# Tuning a nanobody against a GIY-YIG domain-containing protein

The target, a GIY-YIG domain-containing protein from a viral metagenome: MWNVYLLEDLDHKRTYVGATLDIHRRLLQHNGIQAGGARATSGREWSRVCHVTGFPHQKSALQFEWKWKNLSKKEVGKTALGRRIQALIVLLNLEQSTSKATDYKEYVDNLQVVWEDSRNVVDV

The starting nanobody: QVQLQESGGGLVQPGGSLRLSCAASGTIGEYHRMGWYRQAPGKERELVASINLKGNTRYAESVEGRFTISRDNVKNTLYLQMNSLKPEDTAMYYCRDYFRNSWGQGTQVTVSS

The two are predicted to dock like this:
């Protein structure tokens, strides 16, 4: 089952969006506990803020991940986390994740956002 | 925190109509993508209709043409107008906020002669 996930470092200064089949193993990799992390996450300690599940296939998860990153760049909020959260809100309101991804409206209603951070980040 | 409260369910004869409402209470935030789902006894929960912030809608094939989802962004209320009701529409109906992945407790709709 493909997941798209959002990380925040423990200093609350950086965020990361990724896609994976195994969110638990992927977090260990990002934290340097297992090999295969990412350059953007190297040297920091991370926790998962949320993950999105219910994608029908890898292509849909990767398109969602790309659009989330793209929309995040357009946000002007004060914090990195705030910009990611606002981008997710916009993304869940779209009819298409990308201009060529016509199947988004067929699966968007099956997506579930799983909130994992104990802070009340959803009221940003 | 946002809490979702459904209302408007009840017992109705086949061919009748009902209007469901879902009101948001608690910590203020705009509605985002919202939806109505239903679950009949012994069946899985299924999408009935969804609507995004701009008003674009999607319907399950079984209800298209009979049900209308709408929203009032000033009152933070989601509606489901159900016309030409059939016994197979009998179910518990749930309101959902997609961003928060929050669900209401449900309102029962029973279509019986």
């Amino acid at each position: 089952m493909w997941n798209v996930y959002l990380l925040e470092d423990l200093d609350h200064k950086r965020t990361y969006v990724g896609a994976t089949l195994d969110i638990h193993r992927r977090l260990l990799q990002h934290n340097g506990i297992q090999a295969g992390g990412a350059r953007a996450t190297s040297g920091r300690e991370w926790s998962r803020v949320c993950h999105v599940t219910g994608f029908p296939h890898q292509k849909s998860a990767l398109q969602f991940e790309w659009k989330w990153k793209n929309l995040s760049k357009k946000e002007v909020g004060k914090t990195a986390l705030g910009r990611r959260i606002q981008a997710l809100i916009v993304l869940l309101n779209l009819e298409q994740s990308t201009s060529k991804a016509t199947d988004y409206k067929e699966y968007v209603d099956n997506l579930q956002v799983v909130w994992e951070d104990s802070r009340n980040v959803v009221d940003v | 925190q946002v809490q979702l409260q459904e209302s408007g369910g009840g017992l109705v004869q086949p061919g009748g109509s009902l209007r469901l409402s879902c009101a948001a209470s608690g910590t203020i935030g705009e509605y985002h993508r919202m939806g109505w789902y239903r679950q009949a006894p012994g069946k899985e929960r299924e999408l009935v209709a969804s609507i995004n912030l701009k008003g674009n809608t999607r319907y399950a094939e079984s209800v298209e043409g009979r049900f209308t989802i709408s929203r009032d962004n000033v009152k933070n209320t989601l509606y489901l107008q159900m016309n030409s009701l059939k016994p197979e529409d009998t179910a518990m109906y749930y309101c959902r906020d997609y961003f928060r992945n929050s669900w209401g407790q449900g309102t029962q709709v029973t279509v019986s002669s």

The target site has a hydrophobic patch, where helical I85, L88, I89 and L92 meet strand residue W115 and nearby V121 and V122. It also has a polar region around N93, E95 and D109. The nanobody's CDR3 covers the patch, while all three CDRs and the framework share the polar region.

Numbering is sequential along each chain, and residues belong to the nanobody unless marked as the target's. All structures and effects on binding are computed, and none has been tested experimentally.

## Around target D109

The first variant, Y98→R, replaces a CDR3 tyrosine that rests against target D109 and hydrogen-bonds to it. After this mutation, predicted affinity is far lower than for the starting design, which remains the incumbent, or best design so far. The variant has no reliable modelled pose. Arginine might seem a natural partner for aspartate, but its charge apparently cannot replace the ring's fit.

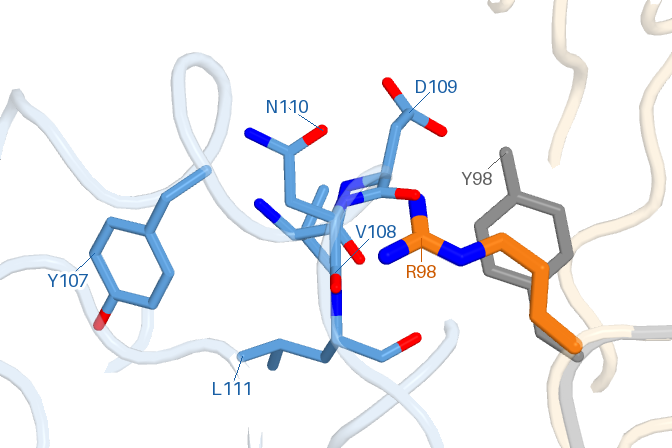
Y98→R is laid onto the earlier pose near target V108, D109 and L111, with the old side chain gray, the new one orange and target residues blue. In every panel, a dashed line is a polar contact in that particular model; the text follows the consensus of the predictions, so the two can differ.

S50→T alters a CDR2 serine that also hydrogen-bonds to target D109. The modelled interface is likely far worse than the incumbent's, and no clear binding mode emerges. Threonine keeps the hydroxyl, so there may be too little room for its extra methyl group.

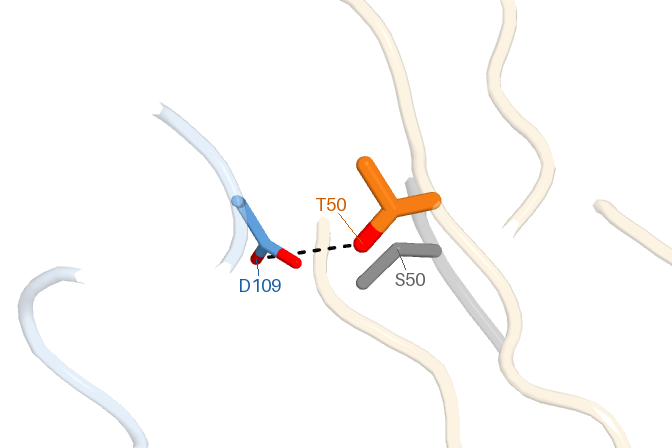
S50→T is shown beside target D109.

## CDR3 and the hydrophobic patch

R100→Y removes an arginine that touches target V122 and forms a salt bridge with target D123. This makes for a worse predicted binder. The tyrosine lies against target V121 instead, and N52 gains a hydrogen bond to target E95, but these probably do not repay the lost contacts.

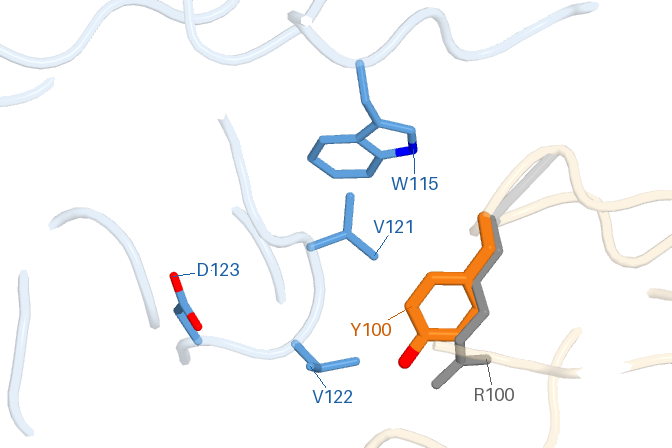
R100→Y is shown with target W115, V121, V122 and D123.

F99→M changes the residue nestled among target I85, L88, I89, L92, W115 and V122, whose backbone also hydrogen-bonds to target W115. The variant is predicted to bind far less tightly than the incumbent and cannot be placed with confidence. A flexible methionine may fill this space less well than a flat ring.

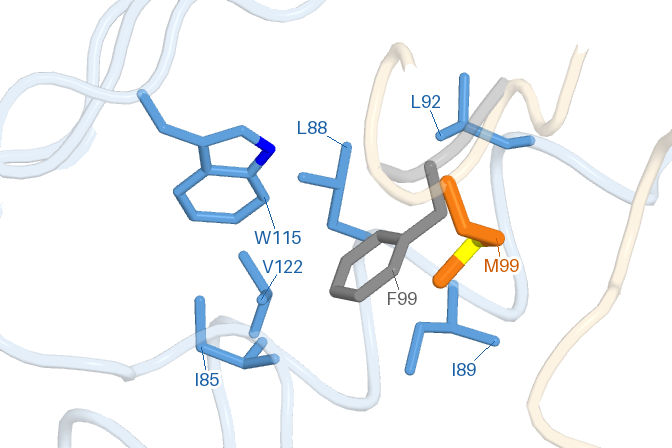
F99→M is overlaid on the earlier pose among target I85, L88, I89, L92 and W115.

F99→W puts a larger ring into the same hydrophobic cluster. After the swap, computed affinity is far lower. No dependable pose results, which suggests that aromatic character is not enough and that the indole is too bulky.

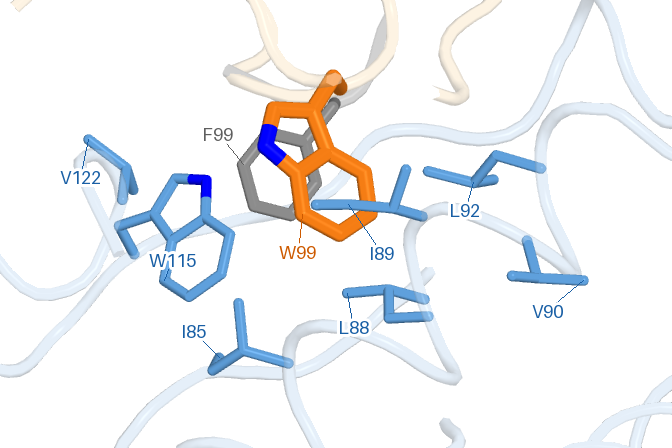
F99→W is overlaid on the earlier pose near target I89, V90, L92 and W115.

F99→L offers those same target residues a smaller, branched side chain. Its interface is expected to be far worse than the incumbent's. The pose is again uncertain, perhaps because leucine lacks the reach of phenylalanine.

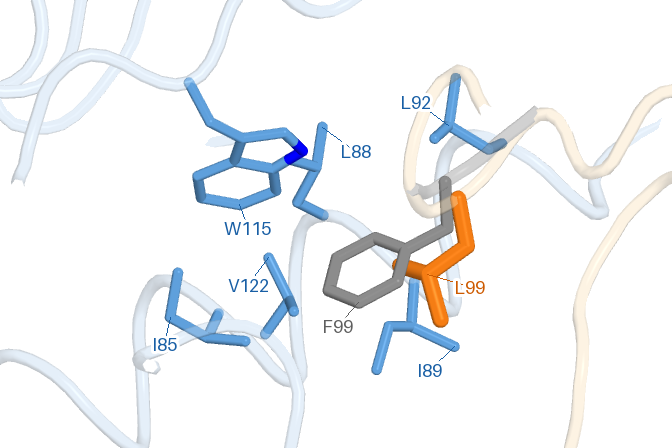
F99→L is overlaid on the earlier pose among target I85, L88, I89, L92 and W115.

## The edges of the site

K54→Y replaces a CDR2 lysine with no steady target contact. Against the target, it makes for a better predicted binder and becomes the incumbent. The tyrosine only grazes target N93, so the contacts do not explain the gain.

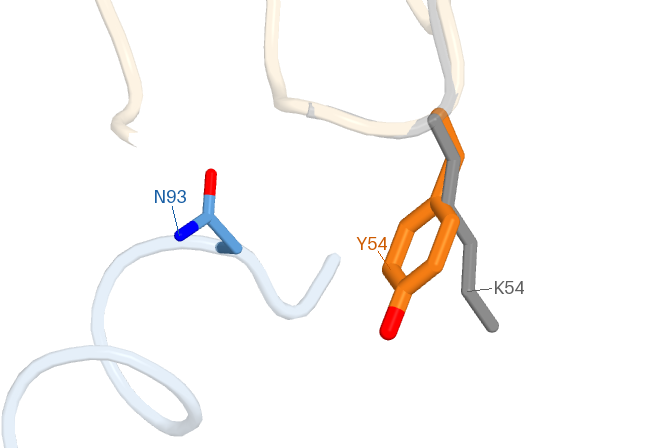
K54→Y is shown beside target N93.

R100→W is made on this Y54 background, where the arginine touches target V122 but shows no salt bridge. The variant is predicted to bind more tightly and is carried forward. Tryptophan lies against target W115, V121 and V122, while T27 gains contact with target V122 and R33 loses its salt bridge to target D109. The indole plausibly covers more of the patch than tyrosine does, although the two are tried on different backgrounds.

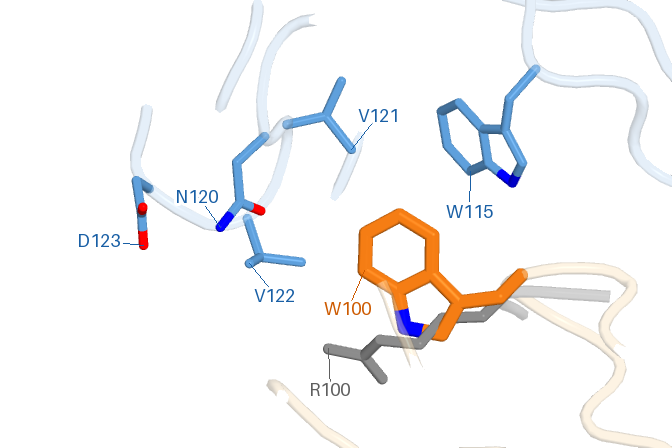
R100→W is shown with target W115, V121, V122 and D123.

## Hydrogen bonds at target D109 and N93

Y98→K exchanges the ring that contacts target D109 for a flexible, positive side chain. Predicted affinity falls far below that of the incumbent, now K54→Y + R100→W. Lysine still touches target D109 and hydrogen-bonds to the backbones of target D109 and L111. R33 regains its salt bridge, but R96 loses its bond to the target D109 backbone. Lysine may compete with R96, and like arginine it lacks the ring.

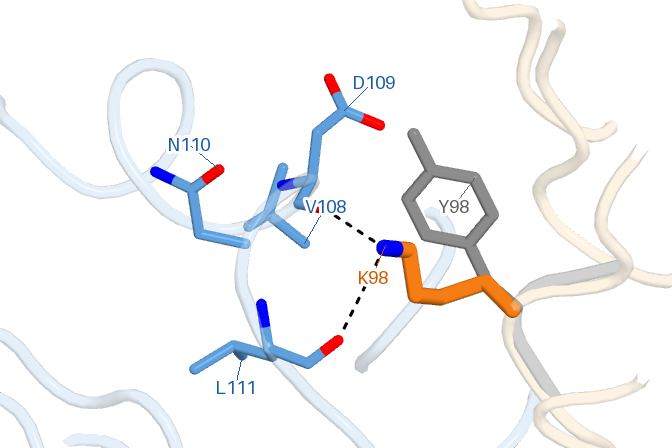
Y98→K is shown with target V108, D109, N110 and L111.

N52→H alters a CDR2 asparagine that sits against target N93 and hydrogen-bonds to its backbone. The computed interface is likely far worse than the incumbent's, with no trustworthy pose. The larger imidazole may be unable to reproduce that bond's geometry.

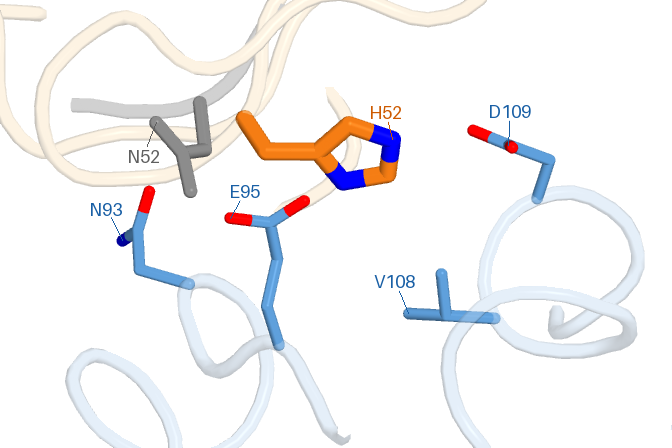
N52→H is overlaid on the earlier pose near target N93, E95, V108 and D109.

## Beside target W115

F99→L is now tried next to W100, where the phenylalanine contacts target I85, L88, I89, L92 and W115. It makes for a worse predicted binder. This time a pose holds, with the backbone bond intact, but leucine misses target I85. T27 also loses target V122, and N101 loses its hydrogen bond to the target V113 backbone. Y54 and W100 may cushion a mutation that still underfills the space.

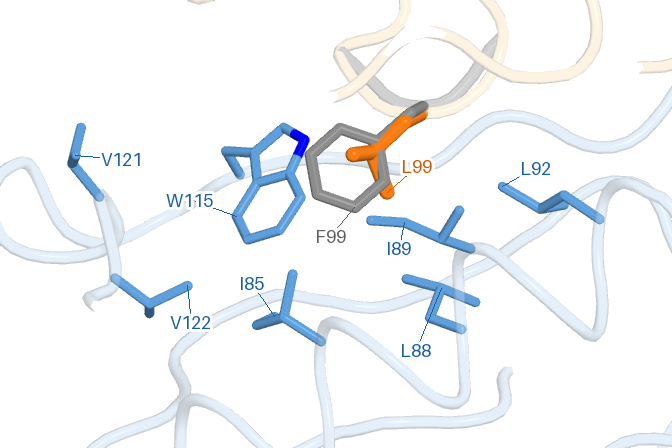
F99→L is shown among target I85, L88, I89, L92 and W115.

W100→D puts a short acid in place of the indole covering target W115, V121 and V122. The variant is expected to bind far less tightly than the incumbent. Aspartate only brushes target W115, and the same T27 and N101 contacts disappear. Lost hydrophobic coverage is the likely cost, possibly compounded by repulsion from target D123.

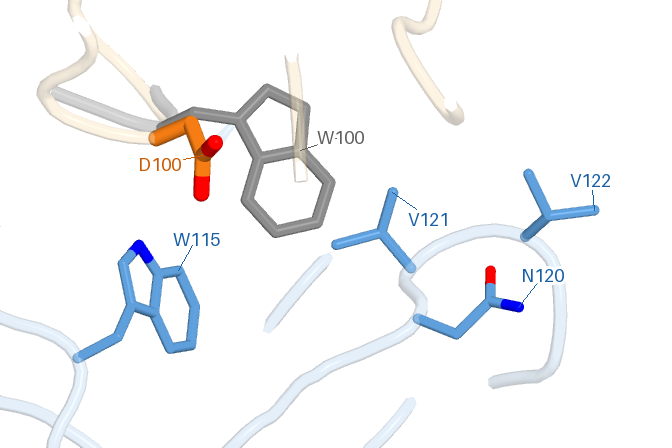
W100→D is shown with target W115, N120, V121 and V122.

## CDR1 along the target helix

R33→L removes an arginine that hydrogen-bonds to the backbones of target L92 and L94, touches target V108, and bonds through its own backbone to target N93. After this mutation, predicted affinity is far lower. No convincing pose remains, probably because leucine's side chain cannot donate hydrogen bonds.

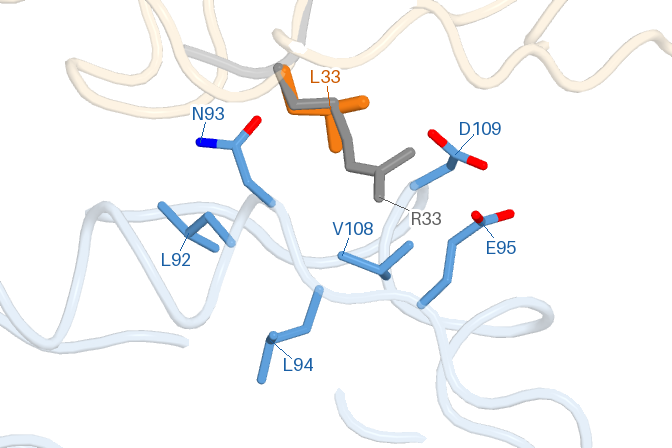
R33→L is overlaid on the earlier pose near target L92, N93, L94, V108 and D109.

H32→Y enlarges a ring that rests on target I89. The modelled interface is likely about equal to that of the incumbent, which keeps H32. Tyrosine makes the same contact, though T27 loses target V122. Either ring seems adequate here.

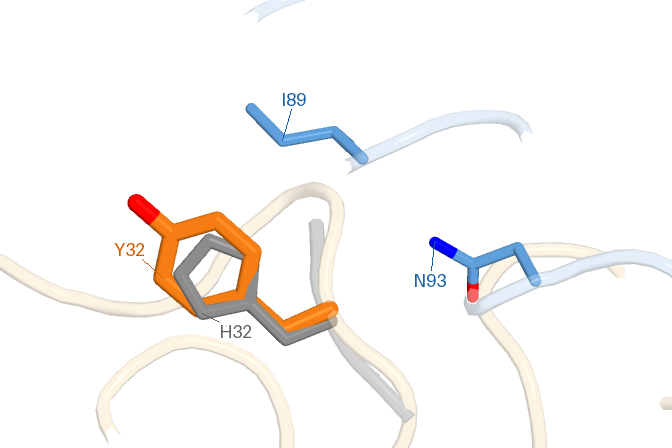
H32→Y is shown with target I89 and N93.

## Packing within the polar region

Y98→W substitutes another aromatic residue for the tyrosine bonded to target D109. This makes for a worse predicted binder, though the drop is smaller than with arginine or lysine. Tryptophan still leans on target D109, but its hydrogen bond goes to the target V108 backbone. A ring appears useful, and tyrosine's hydroxyl may supply the better bond.

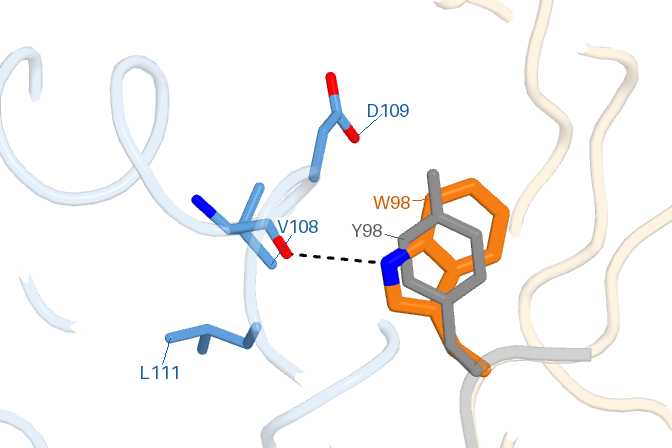
Y98→W is shown with target V108, D109 and L111.

L53→M changes a CDR2 leucine that touches target N93 and hydrogen-bonds to it through the nanobody backbone. The variant is predicted to bind more tightly and becomes the incumbent. Methionine keeps both contacts, R33 recovers its salt bridge to target D109, and T27 loses target V122. A more flexible side chain may let the loop settle, but the unchanged local contacts leave the cause open.

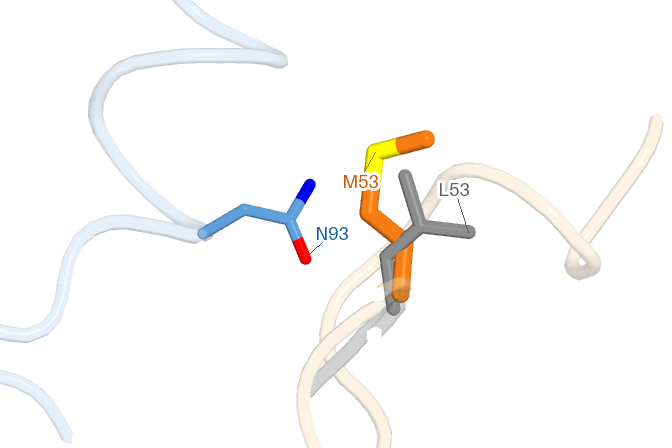
L53→M is shown beside target N93.

## The whole interface

The best design overall carries L53→M + K54→Y + R100→W. It has a confidently modelled interface and is predicted to bind far better than the start.

Its sequence: QVQLQESGGGLVQPGGSLRLSCAASGTIGEYHRMGWYRQAPGKERELVASINMYGNTRYAESVEGRFTISRDNVKNTLYLQMNSLKPEDTAMYYCRDYFWNSWGQGTQVTVSS

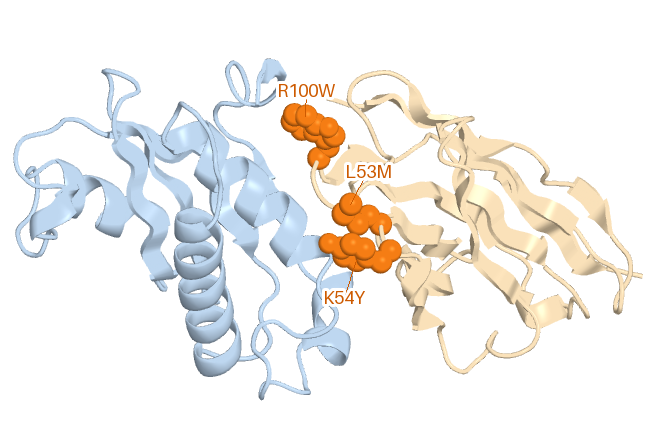
The final complex shows the target in pale blue and the nanobody in pale orange, with M53, Y54 and W100 as orange spheres.

On the hydrophobic patch, the predictions favor phenylalanine at nanobody position 99, reaching from the target helix to target W115, and a broad tryptophan at 100 over target W115 and V121. In the polar region, they favor keeping the hydrogen-bonding side chains: R33 and N52 for the target backbone from L92 to L94, and small S50 and aromatic Y98 for target D109. Near target N93 they prefer M53 and Y54, for less certain reasons, while position 32 accepts histidine or tyrosine.

The predictions disfavor methionine, leucine or tryptophan at 99, aspartate or tyrosine at 100, added bulk at 50 or 52, and leucine at 33. At 98 they disfavor a larger ring and, more strongly, a positive charge, even with the target's acidic D109 close by.